Biochemist: The target is a LuxR family regulatory protein from an unclassified Paenibacillus, possibly just one domain: MLPLISDSLGLTERENEVISGILRGFSNKEMAQALFASPYTVQDHLKSIFLKTGLNSRRELIWQLHIKYSLNS

The starting nanobody, numbered sequentially like the target, is: QVQLVETGGGLVQAGGSLRLSCATSGFDLSDYVSGWYRQAPGKERELVASIRSGYPPLYADSVKGRFTISRDNAKNTISLEMNSLKPDDTAVYYCNIREIFGSLDENWGQGTQVTVSS

Predicted structure:
Amino acid sequence: MLPLISDSLGLTERENEVISGILRGFSNKEMAQALFASPYTVQDHLKSIFLKTGLNSRRELIWQLHIKYSLNS
Amino acid sequence: QVQLVETGGGLVQAGGSLRLSCATSGFDLSDYVSGWYRQAPGKERELVASIRSGYPPLYADSVKGRFTISRDNAKNTISLEMNSLKPDDTAVYYCNIREIFGSLDENWGQGTQVTVSS
Repeated sequence: MLPLISDSLGLTERENEVISGILRGFSNKEMAQALFASPYTVQDHLKSIFLKTGLNSRRELIWQLHIKYSLNS
Repeated sequence: QVQLVETGGGLVQAGGSLRLSCATSGFDLSDYVSGWYRQAPGKERELVASIRSGYPPLYADSVKGRFTISRDNAKNTISLEMNSLKPDDTAVYYCNIREIFGSLDENWGQGTQVTVSS
């Protein structure tokens, strides 16, 4: 669904899966279940996503992704 | 079209400190993310710290509490204060500036070598 971010920022496959879950409205617990991972693992992916994007919250991440990709549709 | 020059590297003993500096040119940058990366031999380049104007800095877990990134817009410099250095911190360190969601494939400097002896 959002394959182009991984190419520009060096995001891993798991980090892209977490971003997709965030855009679908999944909680960390729901993402952990869907990915067969612990909630701690999902939090570690979120920390890495924030470090790589320079964004400081889930809300900001959703907003910036919405701006970047929704305006192109 | 950013010119990036990293300085401040060197050889230090474990437990020591270094302060890296990155001179930037051609940028004025509320919409940009500044970062310090490192690359050890045979490994991929990894982001260790990032900073955005108006927001708290972010750190990789491996350096959190030991490294401090800062930005001085008046001097157009980005700094990395490194304390409690470990041999595993040995790498070439690079600074980079990019737009939010910008590509990592652009505007790398020569880097500065940090070597931490045991």

Structural biologist: All structures and outcomes here are a model's predictions, plausible but untested by experiment.

Biochemist: What happens with phenylalanine in place of the nanobody's Tyr59 and methionine in place of Phe101?

Structural biologist: Tyr59, in CDR2, grazes target Leu51. Phe101, in CDR3, lies against target Leu9, Thr53, Leu55, Gln64, Leu65 and Lys68, and its backbone hydrogen-bonds to Ser8. Predicted binding is reduced, with no reliable placement, so the start remains the working design. Methionine may fill that largely hydrophobic patch less well than a ring, though either mutation could be responsible.

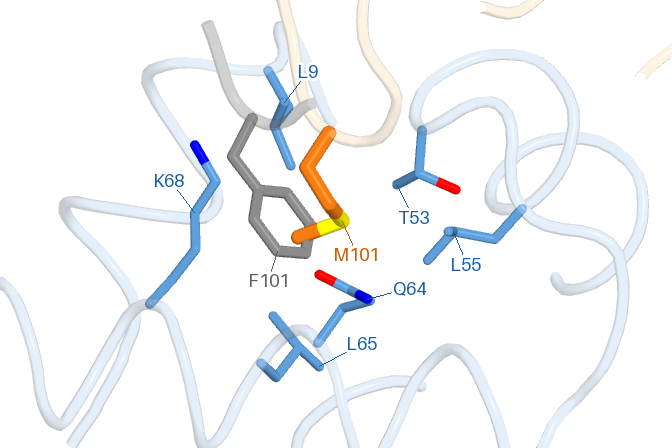
Methionine in place of Phe101 near target Leu9, Leu55 and Leu65, with old side chains gray, new ones orange and target residues blue. Only one of the repeated predictions is pictured each time, with dashes for its possible hydrogen bonds; the text follows the consensus of the predictions, so the two can differ.

Biochemist: And tryptophan in place of Arg98, with asparagine in place of Ser103?

Structural biologist: Both are in CDR3. Arg98 touches target Leu9 and hydrogen-bonds to the Lys52 backbone, while Ser103 brushes target Ser8. Computed binding goes up, making this the working design. Trp98 keeps arginine's contacts, and Asn103 meets target Ser8 and hydrogen-bonds to Ser6. That bond may help offset lost contacts from the nanobody's Phe101 and Leu104, but neither mutation is isolated.

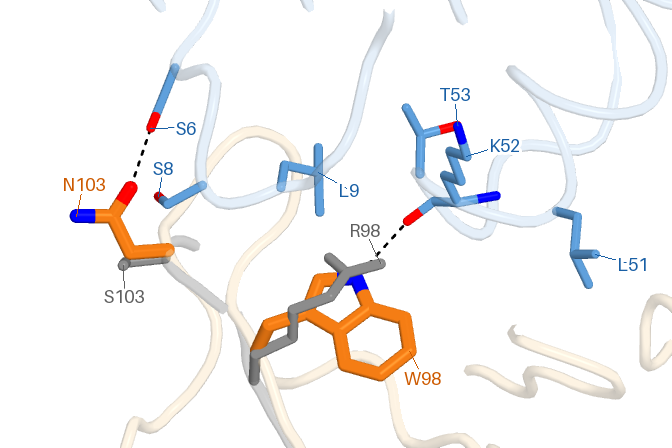
Tryptophan at 98 and asparagine at 103, near target Ser6, Ser8, Leu9 and Lys52.

Biochemist: What about threonine in place of Ser50, isoleucine in place of Leu58 and proline in place of Gly102?

Structural biologist: In CDR2, Ser50 hydrogen-bonds to the backbone of target Leu51, and Leu58 rests against target Phe50, Leu51 and Gly54. Gly102, in CDR3, skims target Leu9. The trio is predicted to diminish binding sharply and yields no dependable complex. Branching near the backbone could crowd the interface, or proline could distort CDR3.

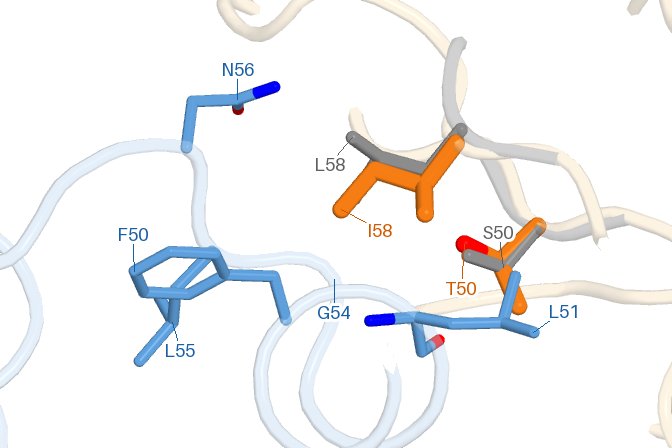
Isoleucine at 58 and threonine at 50, overlaid on the earlier pose near target Phe50, Leu51 and Gly54.

Biochemist: Suppose we put lysine in place of Ser50 and leucine in place of Ile100?

Structural biologist: Ser50 has its bond to target Leu51, and Ile100, in CDR3, contacts target Leu55 and Gln64. Computed binding goes down steeply, leaving the position of the nanobody uncertain. Lysine may be too long for serine's space, although leucine's different shape could also matter.

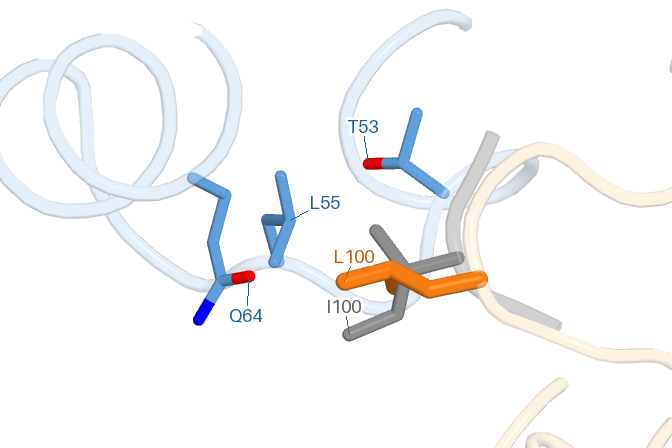
Leucine in place of Ile100, overlaid on the earlier pose near target Thr53, Leu55 and Gln64.

Biochemist: How does arginine in place of Leu58 fare alone?

Structural biologist: Leu58 covers target Phe50, Leu51 and Gly54. Predicted binding is greatly reduced, and no convincing arrangement emerges. This nonpolar surface probably suits a compact hydrocarbon better than a long, charged side chain.

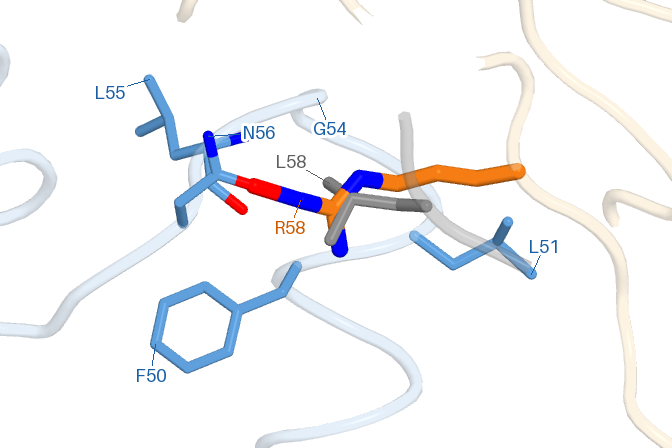
Arginine in place of Leu58, near target Phe50, Leu51 and Gly54.

Biochemist: And glutamate in place of Tyr55, with tyrosine in place of Leu58?

Structural biologist: Tyr55, in CDR2, leans on target Asn56, and Leu58 sits on that same nonpolar surface. The pair is predicted to diminish binding severely, with no trustworthy complex. Glutamate might be repelled by target Glu60, or tyrosine might be too bulky at 58.

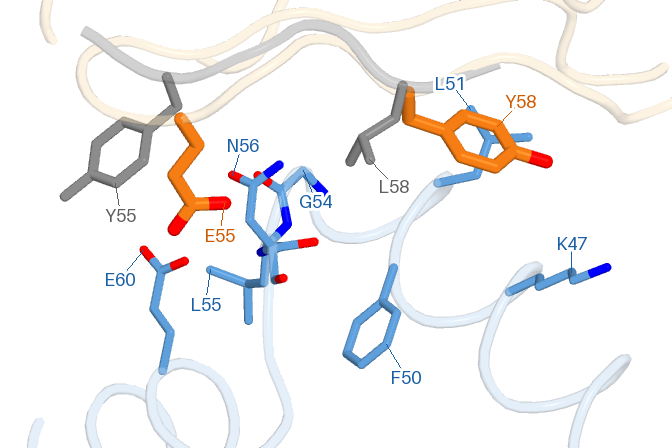
Tyrosine at 58 and glutamate at 55, overlaid on the earlier pose near target Phe50, Leu51, Asn56 and Glu60.

Biochemist: What does lysine in place of Asn103 do?

Structural biologist: Asn103 hydrogen-bonds to target Ser6 and touches Ser8. Predicted binding is essentially unchanged, and the working design keeps asparagine. Lysine retains only the Ser8 contact, suggesting the Ser6 bond is dispensable. Elsewhere, the nanobody's Tyr55 reaches target Glu60, and its Pro56 loses a backbone bond to target Asn56.

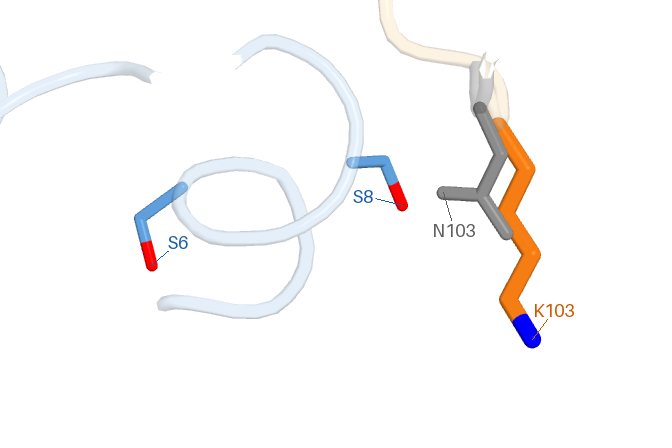
Lysine in place of Asn103, near target Ser6 and Ser8.

Biochemist: What about asparagine in place of Tyr55, aspartate in place of Tyr59 and arginine in place of Trp98?

Structural biologist: Tyr55 contacts target Asn56, Tyr59 grazes target Leu51, and Trp98 meets target Leu9 and the Lys52 backbone. Predicted binding is improved, and all three mutations enter the working design. Asn55 hydrogen-bonds to target Glu60 and the Gly54 backbone, the latter previously held by the nanobody's Arg52. Asp59 stays peripheral. The restored Arg98 lies along target Lys52 and bonds to the backbone of Leu9 and Gly10. These polar contacts plausibly help, though the credit cannot be divided.

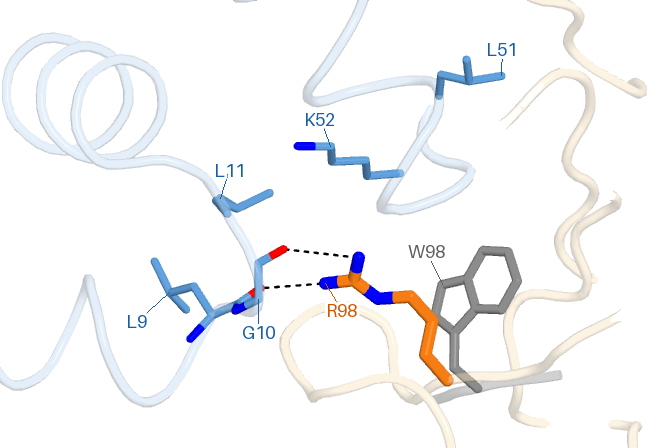
Arginine in place of Trp98, near target Leu9, Gly10 and Lys52.

Biochemist: And tyrosine in place of Arg98?

Structural biologist: That removes the side chain bonding to target Leu9 and Gly10. Computed binding goes down heavily, without a credible bound arrangement. Tyrosine probably cannot reproduce arginine's hydrogen bonds to that loop. Tryptophan was accommodated earlier, with different neighbors, so rings are not simply excluded.

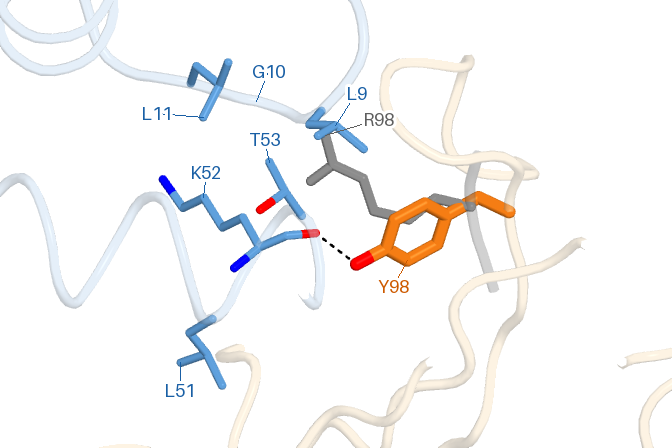
Tyrosine in place of Arg98, near target Leu9, Gly10 and Lys52.

Biochemist: What follows from proline in place of Ile100?

Structural biologist: Ile100 now nestles against target Thr53, Leu55 and Gln64. Predicted binding is drastically reduced, and the model cannot place the nanobody with confidence. Proline restricts the backbone and lacks an amide hydrogen, so it may reshape the loop that presents Phe101.

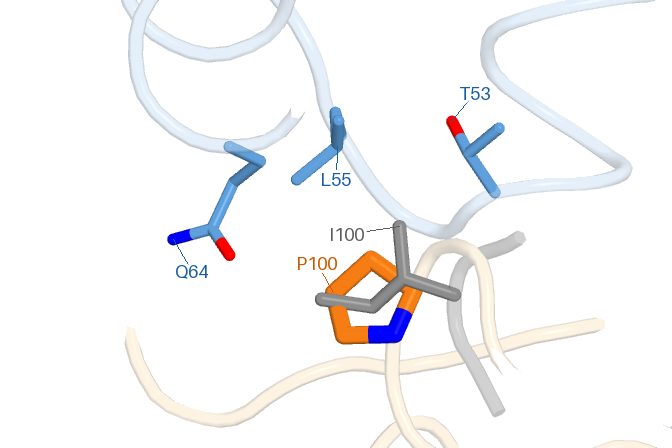
Proline in place of Ile100, near target Thr53, Leu55 and Gln64.

Biochemist: And threonine in place of Ile100?

Structural biologist: The same contacts with target Thr53, Leu55 and Gln64 are at stake. This mutation is predicted to boost binding and joins the working design. Thr100 keeps Thr53 and Leu55 but releases Gln64, and the nanobody's Arg52 trades its salt bridge with target Glu60 for a hydrogen bond to Gln64. Threonine branches like isoleucine but is smaller, perhaps preserving the fit while making room for arginine.

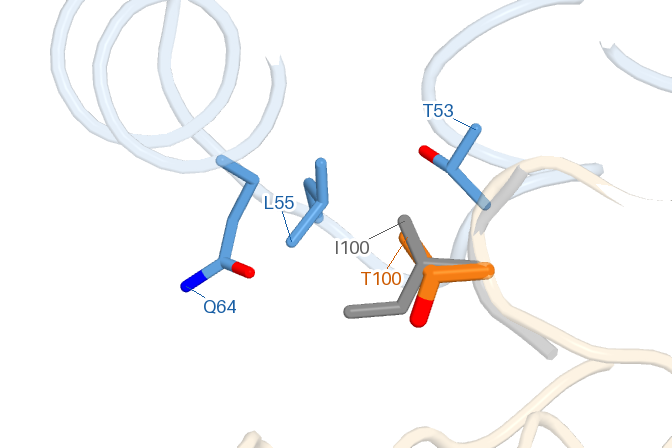
Threonine in place of Ile100, near target Thr53, Leu55 and Gln64.

Biochemist: Does aspartate in place of Glu106 matter?

Structural biologist: Glu106, in CDR3, has no persistent contact with the target. Computed binding holds about level, and glutamate stays. Aspartate makes no lasting contact either, so shortening this acid probably leaves the interface undisturbed.

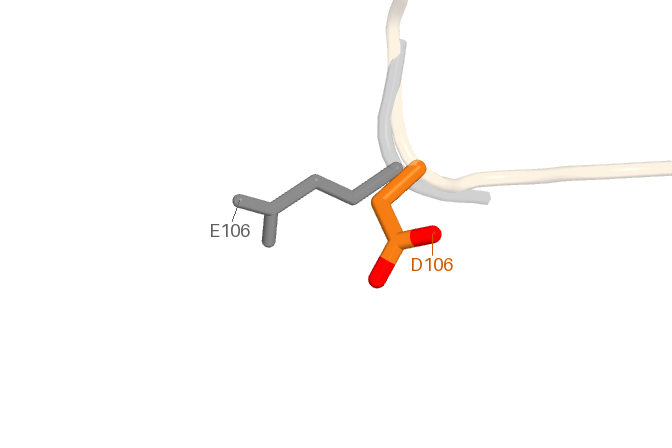
Aspartate in place of Glu106, with no target residue close enough to show.

Biochemist: What about asparagine in place of Thr100?

Structural biologist: Thr100 sits against target Thr53 and Leu55. Computed binding goes down, so threonine stays. Asn100 leaves both and only brushes target Gln64 and Lys68. The nanobody's Arg52 gains a bond to the target's Thr53 backbone, but Arg98 loses its bond to target Leu9. Threonine's branched shape and methyl group seem to matter more than polarity alone.

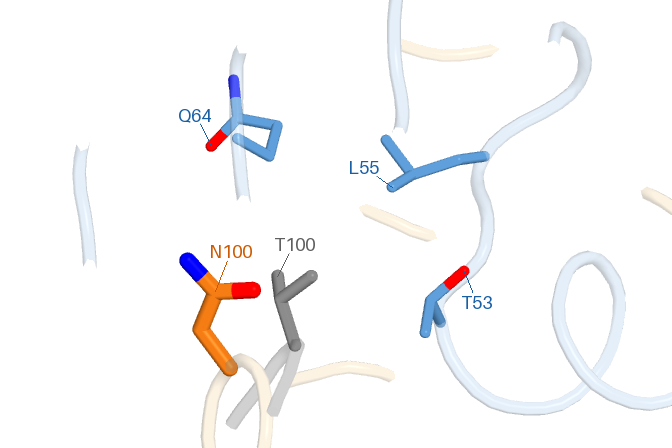
Asparagine in place of Thr100, near target Thr53, Leu55 and Gln64.

Biochemist: And alanine in place of Pro57, with arginine in place of Leu58?

Structural biologist: Pro57, in CDR2, makes no regular target contact, while Leu58 touches target Leu51 and Gly54. Predicted binding is reduced. Ala57 remains clear of the target, and Arg58 spans target Phe50, Leu51 and Gly54 and hydrogen-bonds to the Leu55 backbone. The added contacts don't explain the decline. Burying a charge may cost more than they return, or losing proline may loosen the loop.

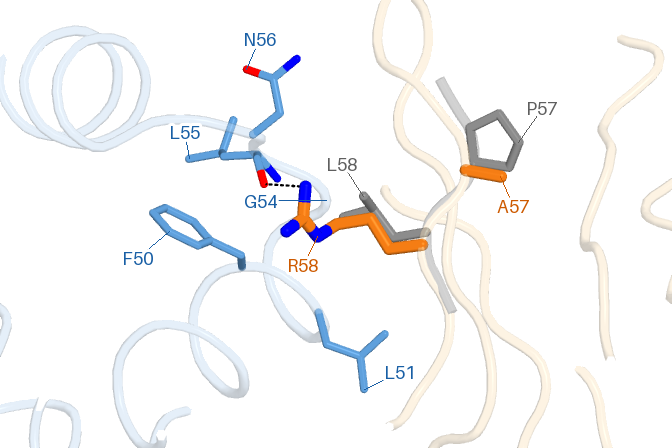
Arginine at 58 and alanine at 57, near target Phe50, Leu51, Gly54 and Leu55.

Biochemist: How about asparagine in place of Pro56, isoleucine in place of Arg98 and tryptophan in place of Phe101?

Structural biologist: Pro56, in CDR2, skims target Asn56, and Arg98 bonds to the backbone of target Leu9 and Gly10. Phe101 is surrounded by target Leu9, Thr53, Leu61, Gln64, Leu65 and Lys68. Computed binding goes down a long way, and no reliable complex forms. Isoleucine cannot supply arginine's bonds, and tryptophan may overfill the pocket, but the causes are entangled.

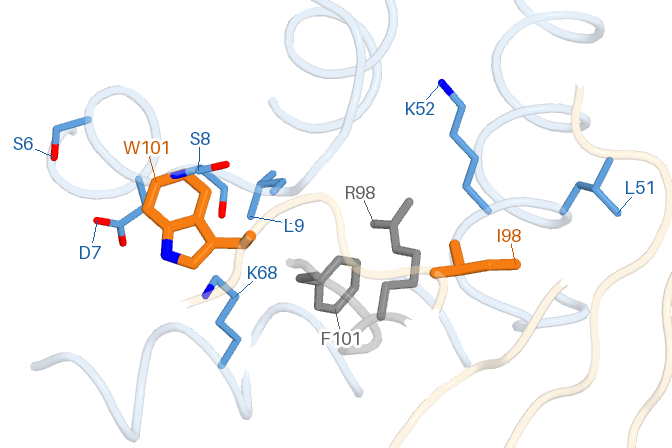
Tryptophan at 101 and isoleucine at 98, overlaid on the earlier pose near target Leu9, Lys52 and Lys68.

Biochemist: And leucine in place of Val33, tyrosine in place of Phe101 and leucine in place of Asn103?

Structural biologist: Val33, in CDR1, contacts target Thr53, Phe101 occupies its pocket, and Asn103 now only grazes target Ser8 and Gly10. Together they are predicted to diminish binding greatly, leaving no clear placement. Tyrosine's hydroxyl may suit the pocket poorly, or leucine at 33 may crowd target Thr53.

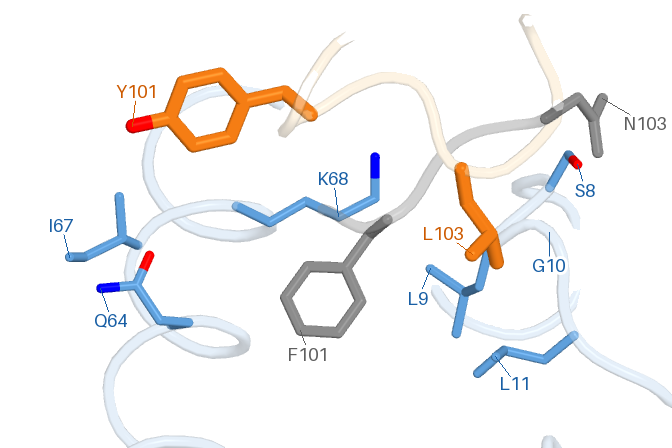
Tyrosine at 101 and leucine at 103, overlaid on the earlier pose near target Ser8, Leu9, Gln64 and Lys68.

Biochemist: What does proline in place of Arg52 do?

Structural biologist: Arg52, in CDR2, runs along target Gly54 and Leu55 and hydrogen-bonds to Gln64. Predicted binding is much reduced, with no settled arrangement. Proline lacks the reach and hydrogen-bond donors for that job, and may also bend the nanobody's backbone.

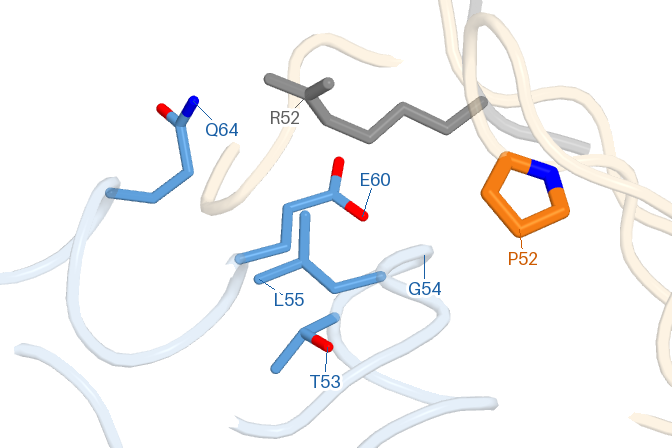
Proline in place of Arg52, near target Gly54, Leu55 and Gln64.

Biochemist: Which candidate is best overall?

Structural biologist: The one carrying Asn55, Asp59, Thr100 and Asn103, with Arg98 restored. Its predicted binding is greatly improved over the start, though the modelled interface is only moderately confident. Its sequence is: QVQLVETGGGLVQAGGSLRLSCATSGFDLSDYVSGWYRQAPGKERELVASIRSGNPPLDADSVKGRFTISRDNAKNTISLEMNSLKPDDTAVYYCNIRETFGNLDENWGQGTQVTVSS

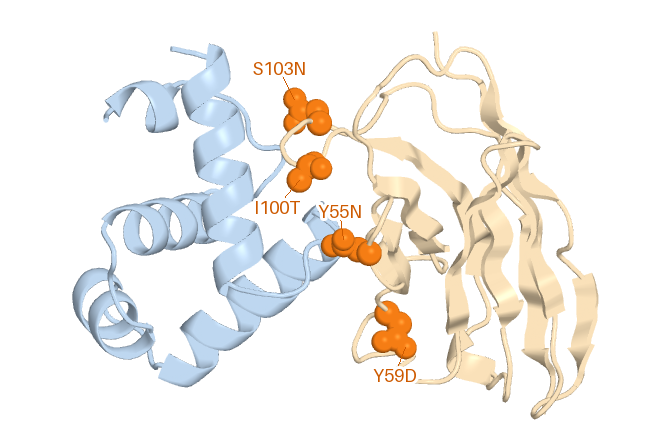
The whole final complex, with the target pale blue, the nanobody pale orange and side chains differing from the start as orange spheres.

Biochemist: So what does this target want from a binder?

Structural biologist: The predictions favor hydrophobic anchors bordered by hydrogen bonds. On the nanobody, that means phenylalanine at 101 among target Leu9, Leu61 and Leu65, leucine at 58 over target Leu51 and Gly54, and small, branched threonine at 100 against target Thr53 and Leu55. Around them, they favor Arg98 for the target's Leu9 and Gly10 backbone, Arg52 for target Gln64, Asn55 for target Gly54 and Glu60, and Ser50 for the target's Leu51 backbone. Nanobody positions 103 and 106 look more tolerant.

They argue against proline at 52 or 100, asparagine at 100, arginine at 58 and tyrosine at 98. Replacing Ser50 or Phe101 also looks risky, although those mutations only appear in combination with others.